The starting design is a 90-residue minibinder that lays two helices against structural protein P5, a target of bacterial origin. Structures and outcomes here are computed rather than measured: each effect on binding is a prediction from a modelled interface.

Target sequence: MKSRGLRNNNPLNIRHSGEKFQGEIKGKDKSFKTFSSLPYGYRASFVILGTYLSHGLNTVEKIITHWAPSTENDTESYIAHVERWSGVPRNKELTARDGSEYILIVAAMSFVENGQNADISAVQAGLNLQTKIKIQ

Starting design: MEEMSEFEKQMLQFLEFVLQFLIQRSEDPEELKKMLANLEGVKRGEPDSLRKFKRSVFKELGKGDTEENLNREITEEEAGEFIKKLRERQ

Here is the predicted structure of the unmutated complex.
Amino acid sequence: MKSRGLRNNNPLNIRHSGEKFQGEIKGKDKSFKTFSSLPYGYRASFVILGTYLSHGLNTVEKIITHWAPSTENDTESYIAHVERWSGVPRNKELTARDGSEYILIVAAMSFVENGQNADISAVQAGLNLQTKIKIQ
Amino acid sequence: MEEMSEFEKQMLQFLEFVLQFLIQRSEDPEELKKMLANLEGVKRGEPDSLRKFKRSVFKELGKGDTEENLNREITEEEAGEFIKKLRERQ
């Protein structure tokens, strides 16, 4: 009984693009990337959030606005859920050393996208597989 | 015996994630471990575990463990504030 994102090992529903991430494989989903394992799907998510950070998208509000640029009501609901579930205030400025906050943010986004709890081991493995965001 | 709503089940699952995360990073995790054990008891159908967990939540929020509070769902806002307060104590 897995959501679309979890079936693709792509828990944050990263769309097809010209960019390929480590662990990305050819899948059957026409809209969303497929990864060989769940840790690689989370890794790609952390890589993207690290790129957001380098471009000044360094708060929950800015992250979600760019991740889910839908109608204001959908985006606000997403921001509110991530803020509440992560315990990270929406306007708190993040740095590359705030990996603990990013773990909670990614877990909350995964919960919003999939309607079920993230696997903490997979999320932590995803963080450990990339170098843009670190726990200090 | 009241059945939990889907919302409450999902909320408790996410609180389990948060507790596991905090336990791994806490210098004194014993209170957090008790909270997690109560959530595990809820999953096993133990009759007192949900009330024990709710006592911990409402104590953290400063709202008291009245019968009214223990017999209702924790709100989304309360869950978020609970997480915030737990993180602030770590």
């Amino acid at each position: 009984m897995k959501s679309r994102g979890l079936r693709n090992n792509n828990p944050l529903n990263i769309r097809h693009s010209g960019e390929k991430f480590q662990g990305e494989i050819k899948g059957k989903d026409k809209s969303f990337k497929t990864f060989s394992s769940l840790p690689y799907g989370y890794r790609a998510s952390f890589v993207i959030l690290g790129t957001y950070l380098s471009h000044g998208l360094n708060t929950v509000e800015k992250i979600i606005t760019h991740w889910a640029p839908s109608t204001e009501n959908d985006t606000e609901s997403y921001i509110a859920h991530v803020e509440r579930w992560s315990g990270v205030p929406r306007n708190k400025e993040l740095t590359a050393r705030d990996g603990s906050e990013y773990i909670l943010i990614v877990a909350a986004m995964s919960f919003v996208e999939n309607g079920q709890n993230a696997d903490i081991s997979a999320v932590q493995a995803g963080l450990n597989l990339q170098t843009k965001i670190k726990i200090q | 015996m009241e059945e939990m709503s889907e919302f409450e089940k999902q909320m408790l699952q996410f609180l389990e994630f948060v507790l596991q995360f905090l336990i791994q990073r806490s210098e004194d995790p014993e209170e957090l471990k008790k909270m997690l054990a109560n959530l595990e008891g809820v999953k096993r159908g133990e009759p007192d575990s949900l009330r024990k967990f709710k006592r911990s939540v409402f104590k953290e929020l400063g709202k008291g463990d009245t019968e009214e509070n223990l017999n209702r769902e924790i709100t989304e806002e309360e869950a978020g504030e609970f997480i915030k307060k737990l993180r602030e104590r770590q």

On binder helix 1, F14 rests against target W85, A107, A108 and F111, F17 against A107, A118 and I120, and F21 against S100, I103 and L104. Binder Q10, Q13 and Q24 add hydrogen bonds. On helix 5, binder E76, E77 and I83 lie around target R84 and W85, while R87 forms a salt bridge with target E101.

## Step 1: Q13E

Binder Q13 touches target N117 and shares a backbone hydrogen bond with it. With glutamate here, the design is predicted to bind more tightly and becomes the incumbent, the design on which further replacements are made. E13 keeps those contacts, reaches target F111 and adds a hydrogen bond to the N117 backbone, which may secure this edge of the interface.

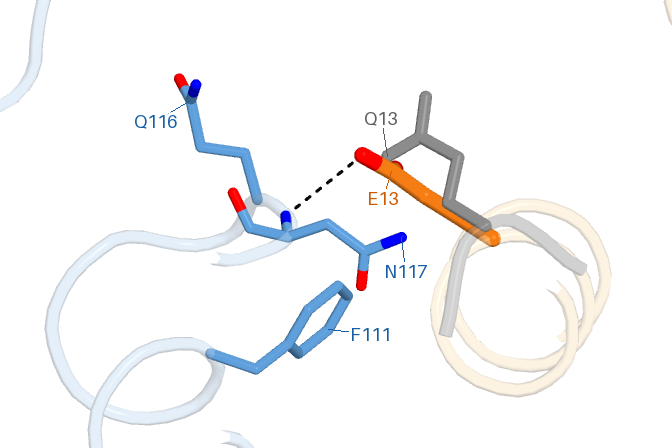
Q13E, with the old side chain in gray, the new one in orange, and target F111, Q116 and N117 in blue. The close-ups each come from a single predicted structure, whose polar contacts are dashed; some don't hold up in repeat predictions, and the text doesn't count them.

## Step 2: E76D

Binder E76, hydrogen-bonded to target H81, is shortened to aspartate. Predicted binding is weaker, so the incumbent stays. D76 forms a salt bridge with target R84 and a hydrogen bond with W85, but the H81 bond goes and binder I83 loses touch with target G87. The losses may outweigh the gains in this setting.

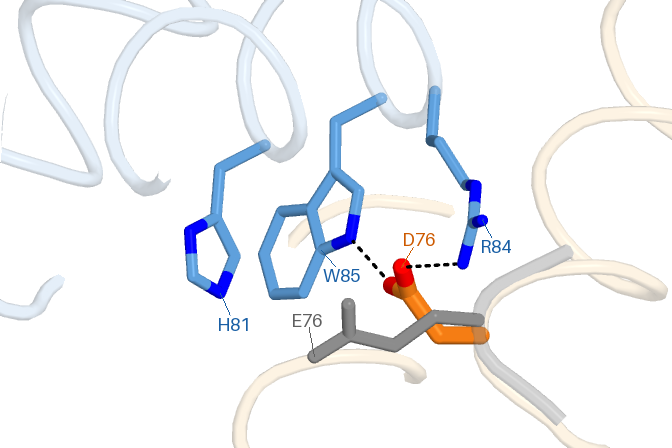
E76D beside target H81, R84 and W85.

## Step 3: E76D, I83T, R87M

The same replacement at 76 now comes with two others. Binder I83 touches target W85 and G87, while binder R87 pairs with target E101, bonds to the G87 backbone and leans on L104. The variant is predicted to bind far more tightly, and all three replacements carry forward.

D76 pairs with target R84, T83 touches G87, and M87 lies against S100 and L104. Binder F17 and F21 also gain contact with target I103 and I120, respectively. Methionine may suit the nonpolar L104 surface, and it removes a positive charge near target K92. Since E76D alone was unfavorable, the gain probably depends on one or both of its companions.

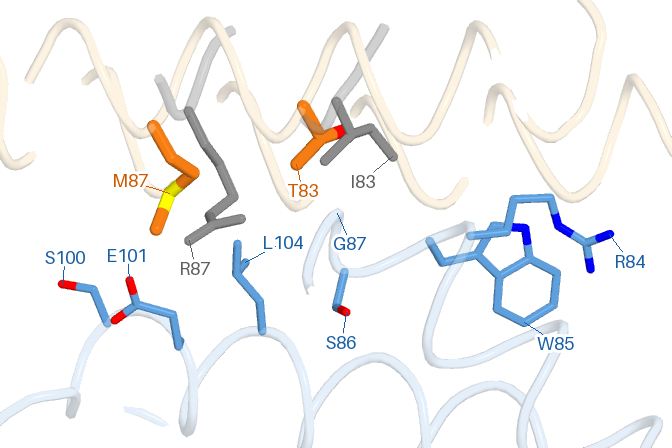
R87M and I83T with target R84 to G87, S100, E101 and L104.

## Step 4: D76L

Leucine replaces binder D76, the salt-bridge partner of target R84. This design is predicted to bind far more weakly and is dropped. L76 still touches R84 but cannot pair with its charge, and binder F21 loses target I120. An oily side chain may fit this polar spot poorly.

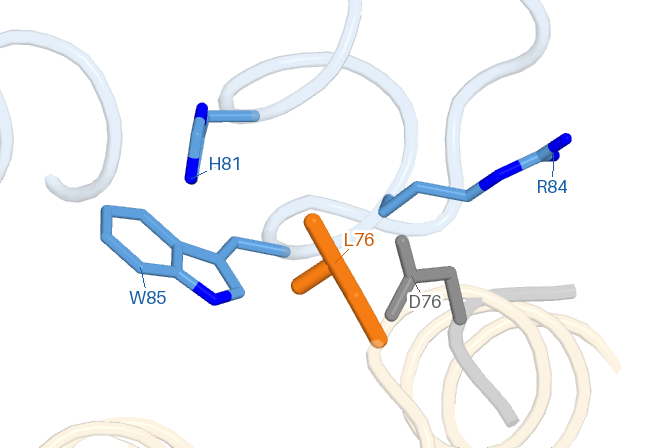
D76L near target H81, R84 and W85.

## Step 5: F17V, T83L, M87L

Binder F17 covers target I103, L104, A107, A118 and I120, while T83 meets G87 and M87 meets S100 and L104. Replacing all three makes predicted binding much weaker, and the incumbent holds. The variant has no reliable placement on the target. Valine probably underfills the space left by the ring, though the leucines may contribute.

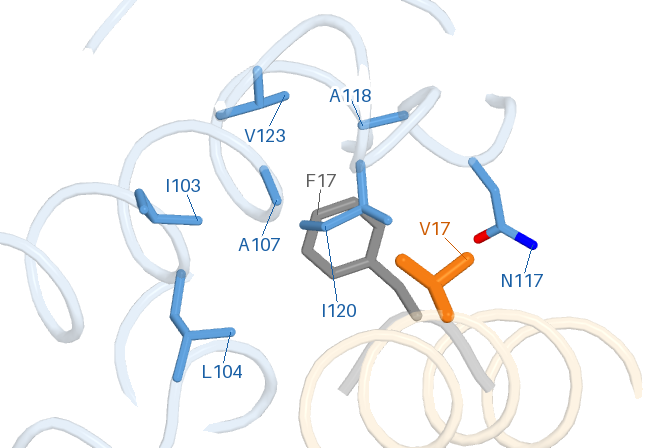
F17V among target residues including I103, L104, A107 and I120.

## Step 6: K84R

Binder K84, which only grazes target G87, becomes arginine. Predicted binding is essentially unchanged, so lysine stays. The arginine settles against target G87 and P89, but these loop contacts appear to add little.

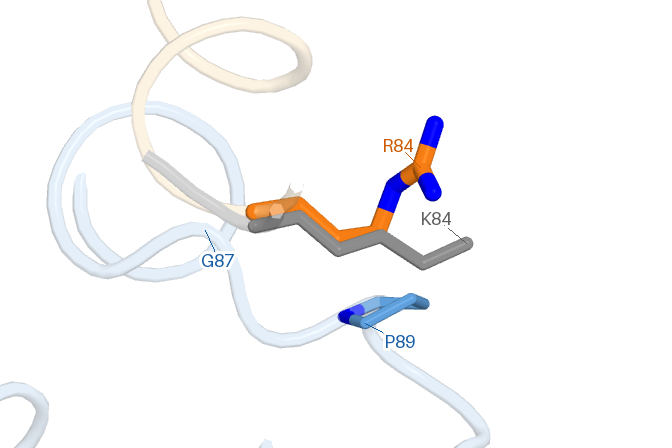
Binder K84R next to target G87 and P89.

## Step 7: F17K

Lysine takes the place of binder F17 on the nonpolar patch around target A107 and I120. The result is predicted to bind far more weakly and is discarded. No dependable bound arrangement emerges. The likely cost is losing a broad hydrophobic contact while placing a charge where it has no partner.

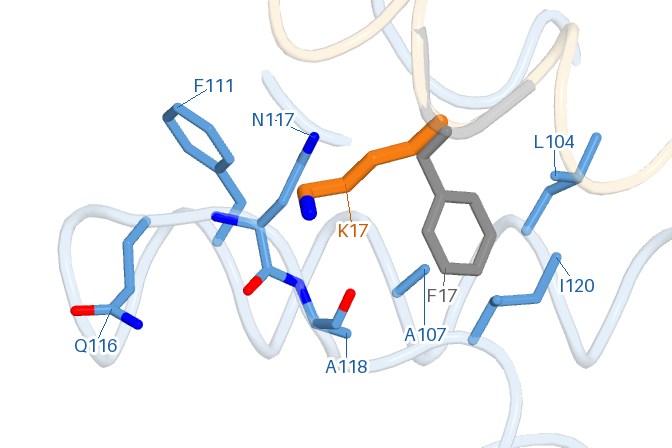
F17K laid onto the earlier design's pose, near target L104, A107, A118 and I120.

## Step 8: F7Q, E13Q, D76P

Binder F7 has no consistent target contact, E13 lies against target F111 and N117, and D76 pairs with target R84. With all three replaced, the design is predicted to bind about as tightly as the incumbent, which is retained.

Q7 also lacks a lasting contact, Q13 keeps F111 and a backbone hydrogen bond with N117, and P76 only brushes R84. The salt bridge thus seems dispensable in this combination, although a gain at one position could mask a loss at another.

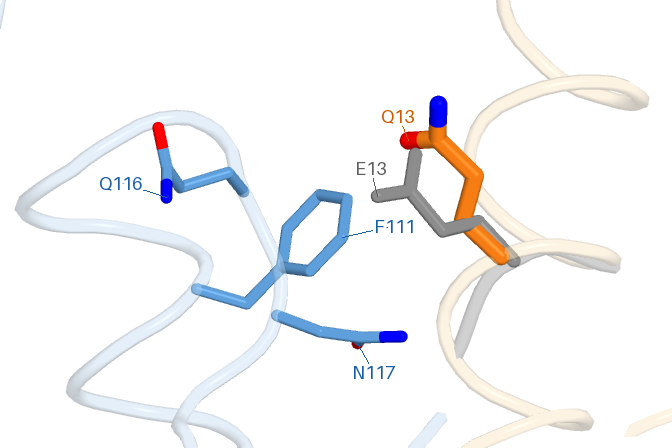
E13Q with target F111, Q116 and N117.

## Step 9: Q10F

Binder Q10 rests on target F111. Phenylalanine here gives weaker predicted binding and is not kept. F10 touches the same residue and finds no new partner, while binder F21 loses target I120. That loss also occurs in the neutral steps 6 and 8, so the contacts leave the result unexplained.

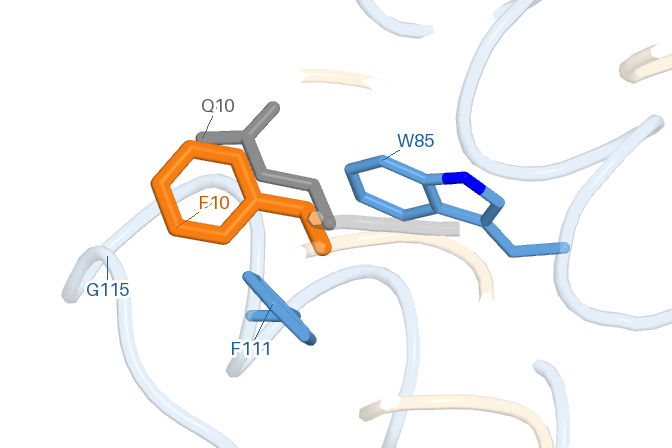
Q10F beside target W85, F111 and G115.

## Step 10: Q10R, F17Q, D76A

This step alters binder Q10 on target F111, F17 on the nonpolar patch, and D76 at target R84. Binding is predicted to be far weaker, leaving the incumbent in place. The complex cannot be modelled with confidence. A polar residue at 17 is a plausible cause, in line with step 7, but its effect is not isolated.

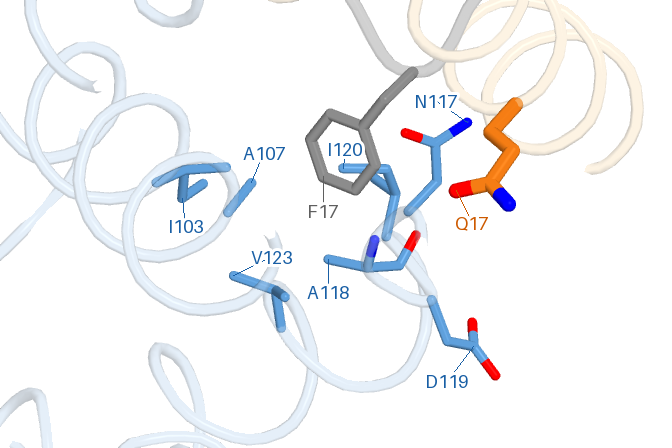
F17Q among target residues including I103, A107, A118 and I120.

## Step 11: D76E

Binder D76, paired with target R84, returns to the original glutamate. The reversion is predicted to bind far more weakly, so aspartate remains. E76 keeps the salt bridge, while binder F17 loses target I103 and F21 loses I120. Step 8 tolerates the same losses, so they do not account for the large drop. The preference is the opposite of that in step 2, suggesting that the best length at 76 depends on binder positions 83 and 87.

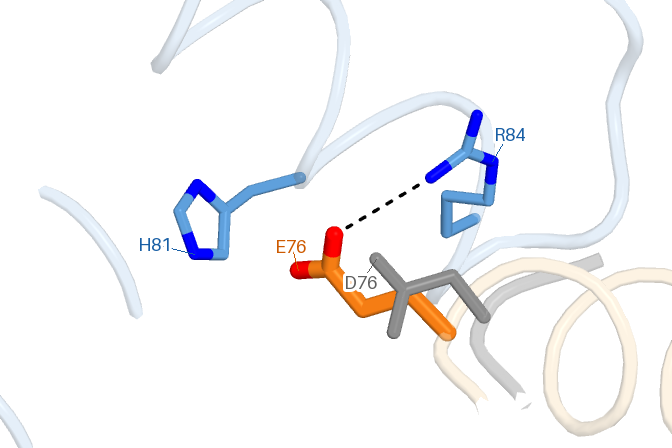
D76E with target H81 and R84.

## Step 12: E13H, F14Y, D76E

Binder F14 sits among target W85, A107, A108 and F111, with E13 at N117 and D76 at R84. Changing them together sharply weakens predicted binding, and the variant is set aside. Its position on the target is uncertain. The tyrosine hydroxyl may be hard to bury, but D76E alone already causes a large drop.

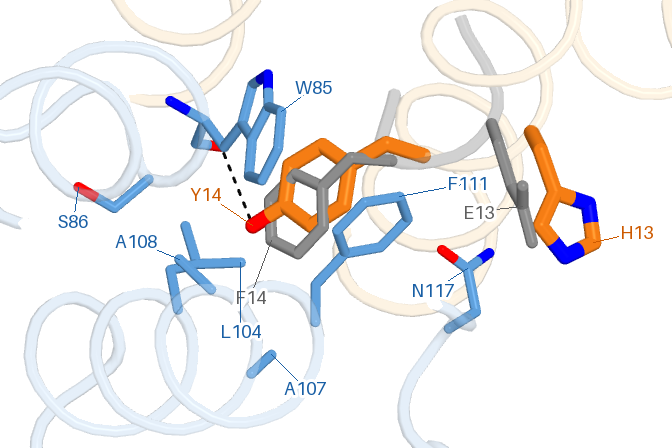
F14Y and E13H near target W85, A107, A108, F111 and N117.

## Step 13: E13G, F14W, D76K

The same binder positions, facing target N117, the W85 site and R84, now take glycine, tryptophan and lysine. This variant is predicted to bind far more weakly than the incumbent and is rejected. G13 scarcely reaches N117. W14 bonds to the W85 backbone but loses F111, and K76 touches W85 instead of R84. Lost packing and repulsion from R84 could both contribute.

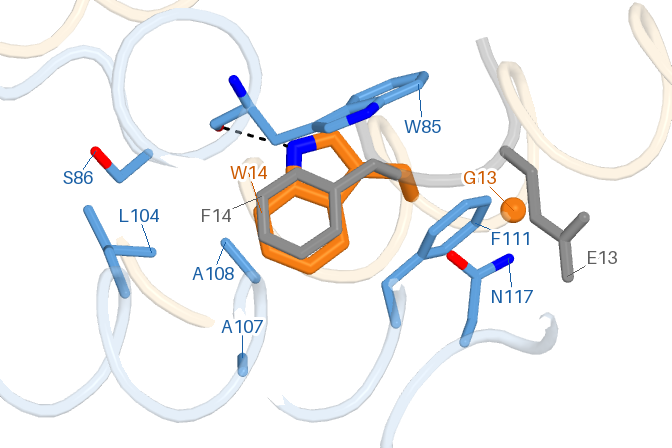
F14W and E13G near target W85, A107, A108, F111 and N117.

## Step 14: F7E

Binder F7, which makes no persistent contact with the target, becomes glutamate. Tighter binding is predicted, and this design becomes the incumbent. E7 has no steady partner either, so direct contacts do not explain the gain. A charged side chain may simply suit an exposed position better than an aromatic ring.

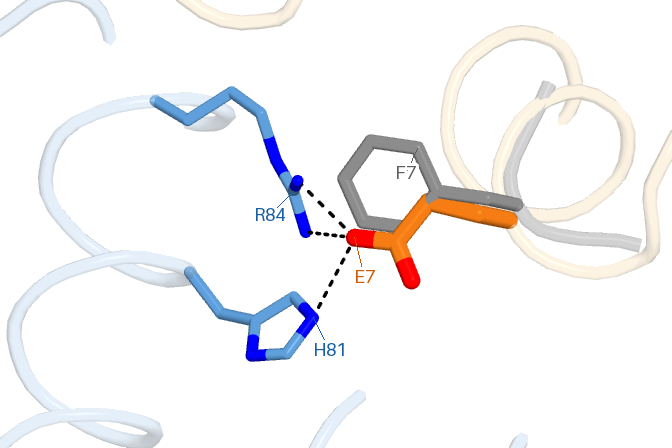
F7E shown with target H81 and R84.

## Step 15: F14V, F17I, R25Y

Binder F14 and F17 cover the nonpolar surface from target W85 to I120 and V123, while R25 only skims target S100 and I135. After these replacements, predicted binding is much weaker, and none is kept. No convincing bound structure results. Smaller, branched residues probably cannot substitute for the two rings, though R25Y may share the blame.

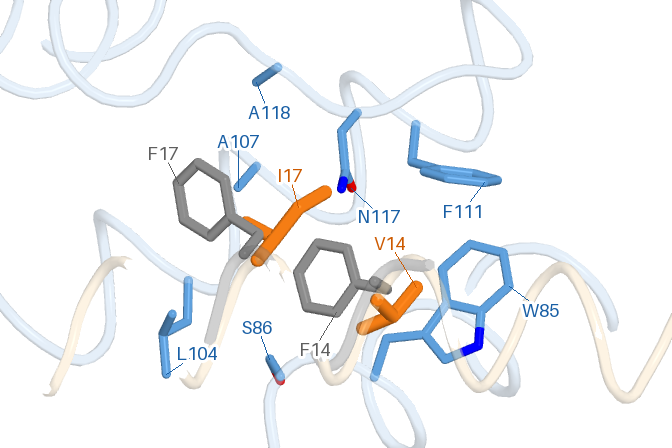
F17I and F14V laid onto the earlier design's pose, near target W85, L104, A107 and F111.

## Step 16: E7M, Q10R, M87R

In the incumbent, binder E7 has no regular partner, Q10 touches target W85 and F111, and M87 lies on target S100 and L104. The triple variant is predicted to bind far more weakly and is not adopted. M7 gains no stable contact, and R10 keeps only F111. R87 retains L104 and bonds to the backbone of target S86 and G87, but loses S100. Added positive charge and the loss of E7 may both count against it.

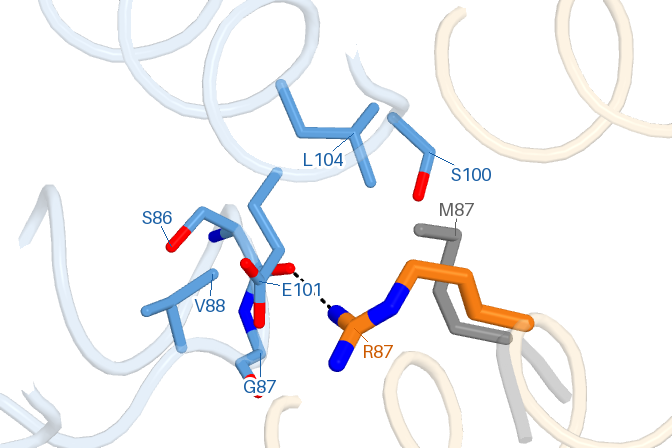
M87R with target S86, G87, V88, S100, E101 and L104.

## The final design

The best design comes from step 14. It carries F7E, Q13E, E76D, I83T and R87M, and is predicted to bind far more tightly than the start, with a confidently modelled interface.

Final sequence: MEEMSEEEKQMLEFLEFVLQFLIQRSEDPEELKKMLANLEGVKRGEPDSLRKFKRSVFKELGKGDTEENLNREITDEEAGEFTKKLMERQ

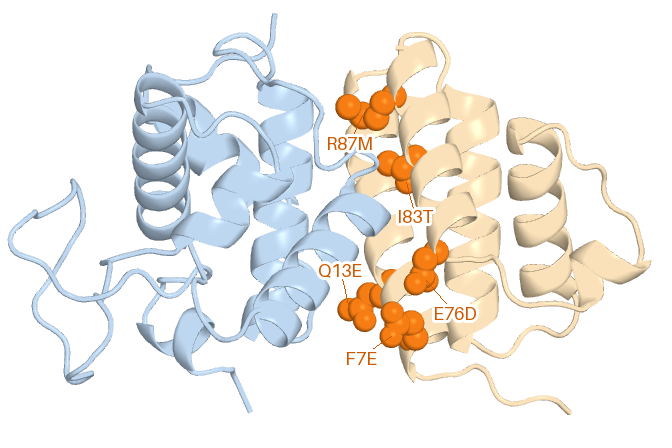
The final complex, with the target in pale blue, the binder in pale orange and side chains that differ from the start as orange spheres.

The predictions favor a row of aromatic rings at binder positions 14, 17 and 21, covering the nonpolar surface formed by target W85, I103, L104, A107, F111 and I120. The evidence is most direct for F17, since F14 is replaced only in combinations and F21 never. Around this core, they favor glutamine over phenylalanine at binder position 10, glutamate at 13 beside target N117, and glutamate at the non-contacting position 7.

On binder helix 5, they favor D76, T83 and M87 as a set: a short acid at target R84, a small polar residue at the G87 loop, and an uncharged, flexible side chain on L104. They disfavor lysine at binder position 17, combinations that shrink the core rings or make those sites polar, and leucine or glutamate at 76 once T83 and M87 are present. An added hydrogen bond or salt bridge is not by itself a sign of tighter predicted binding.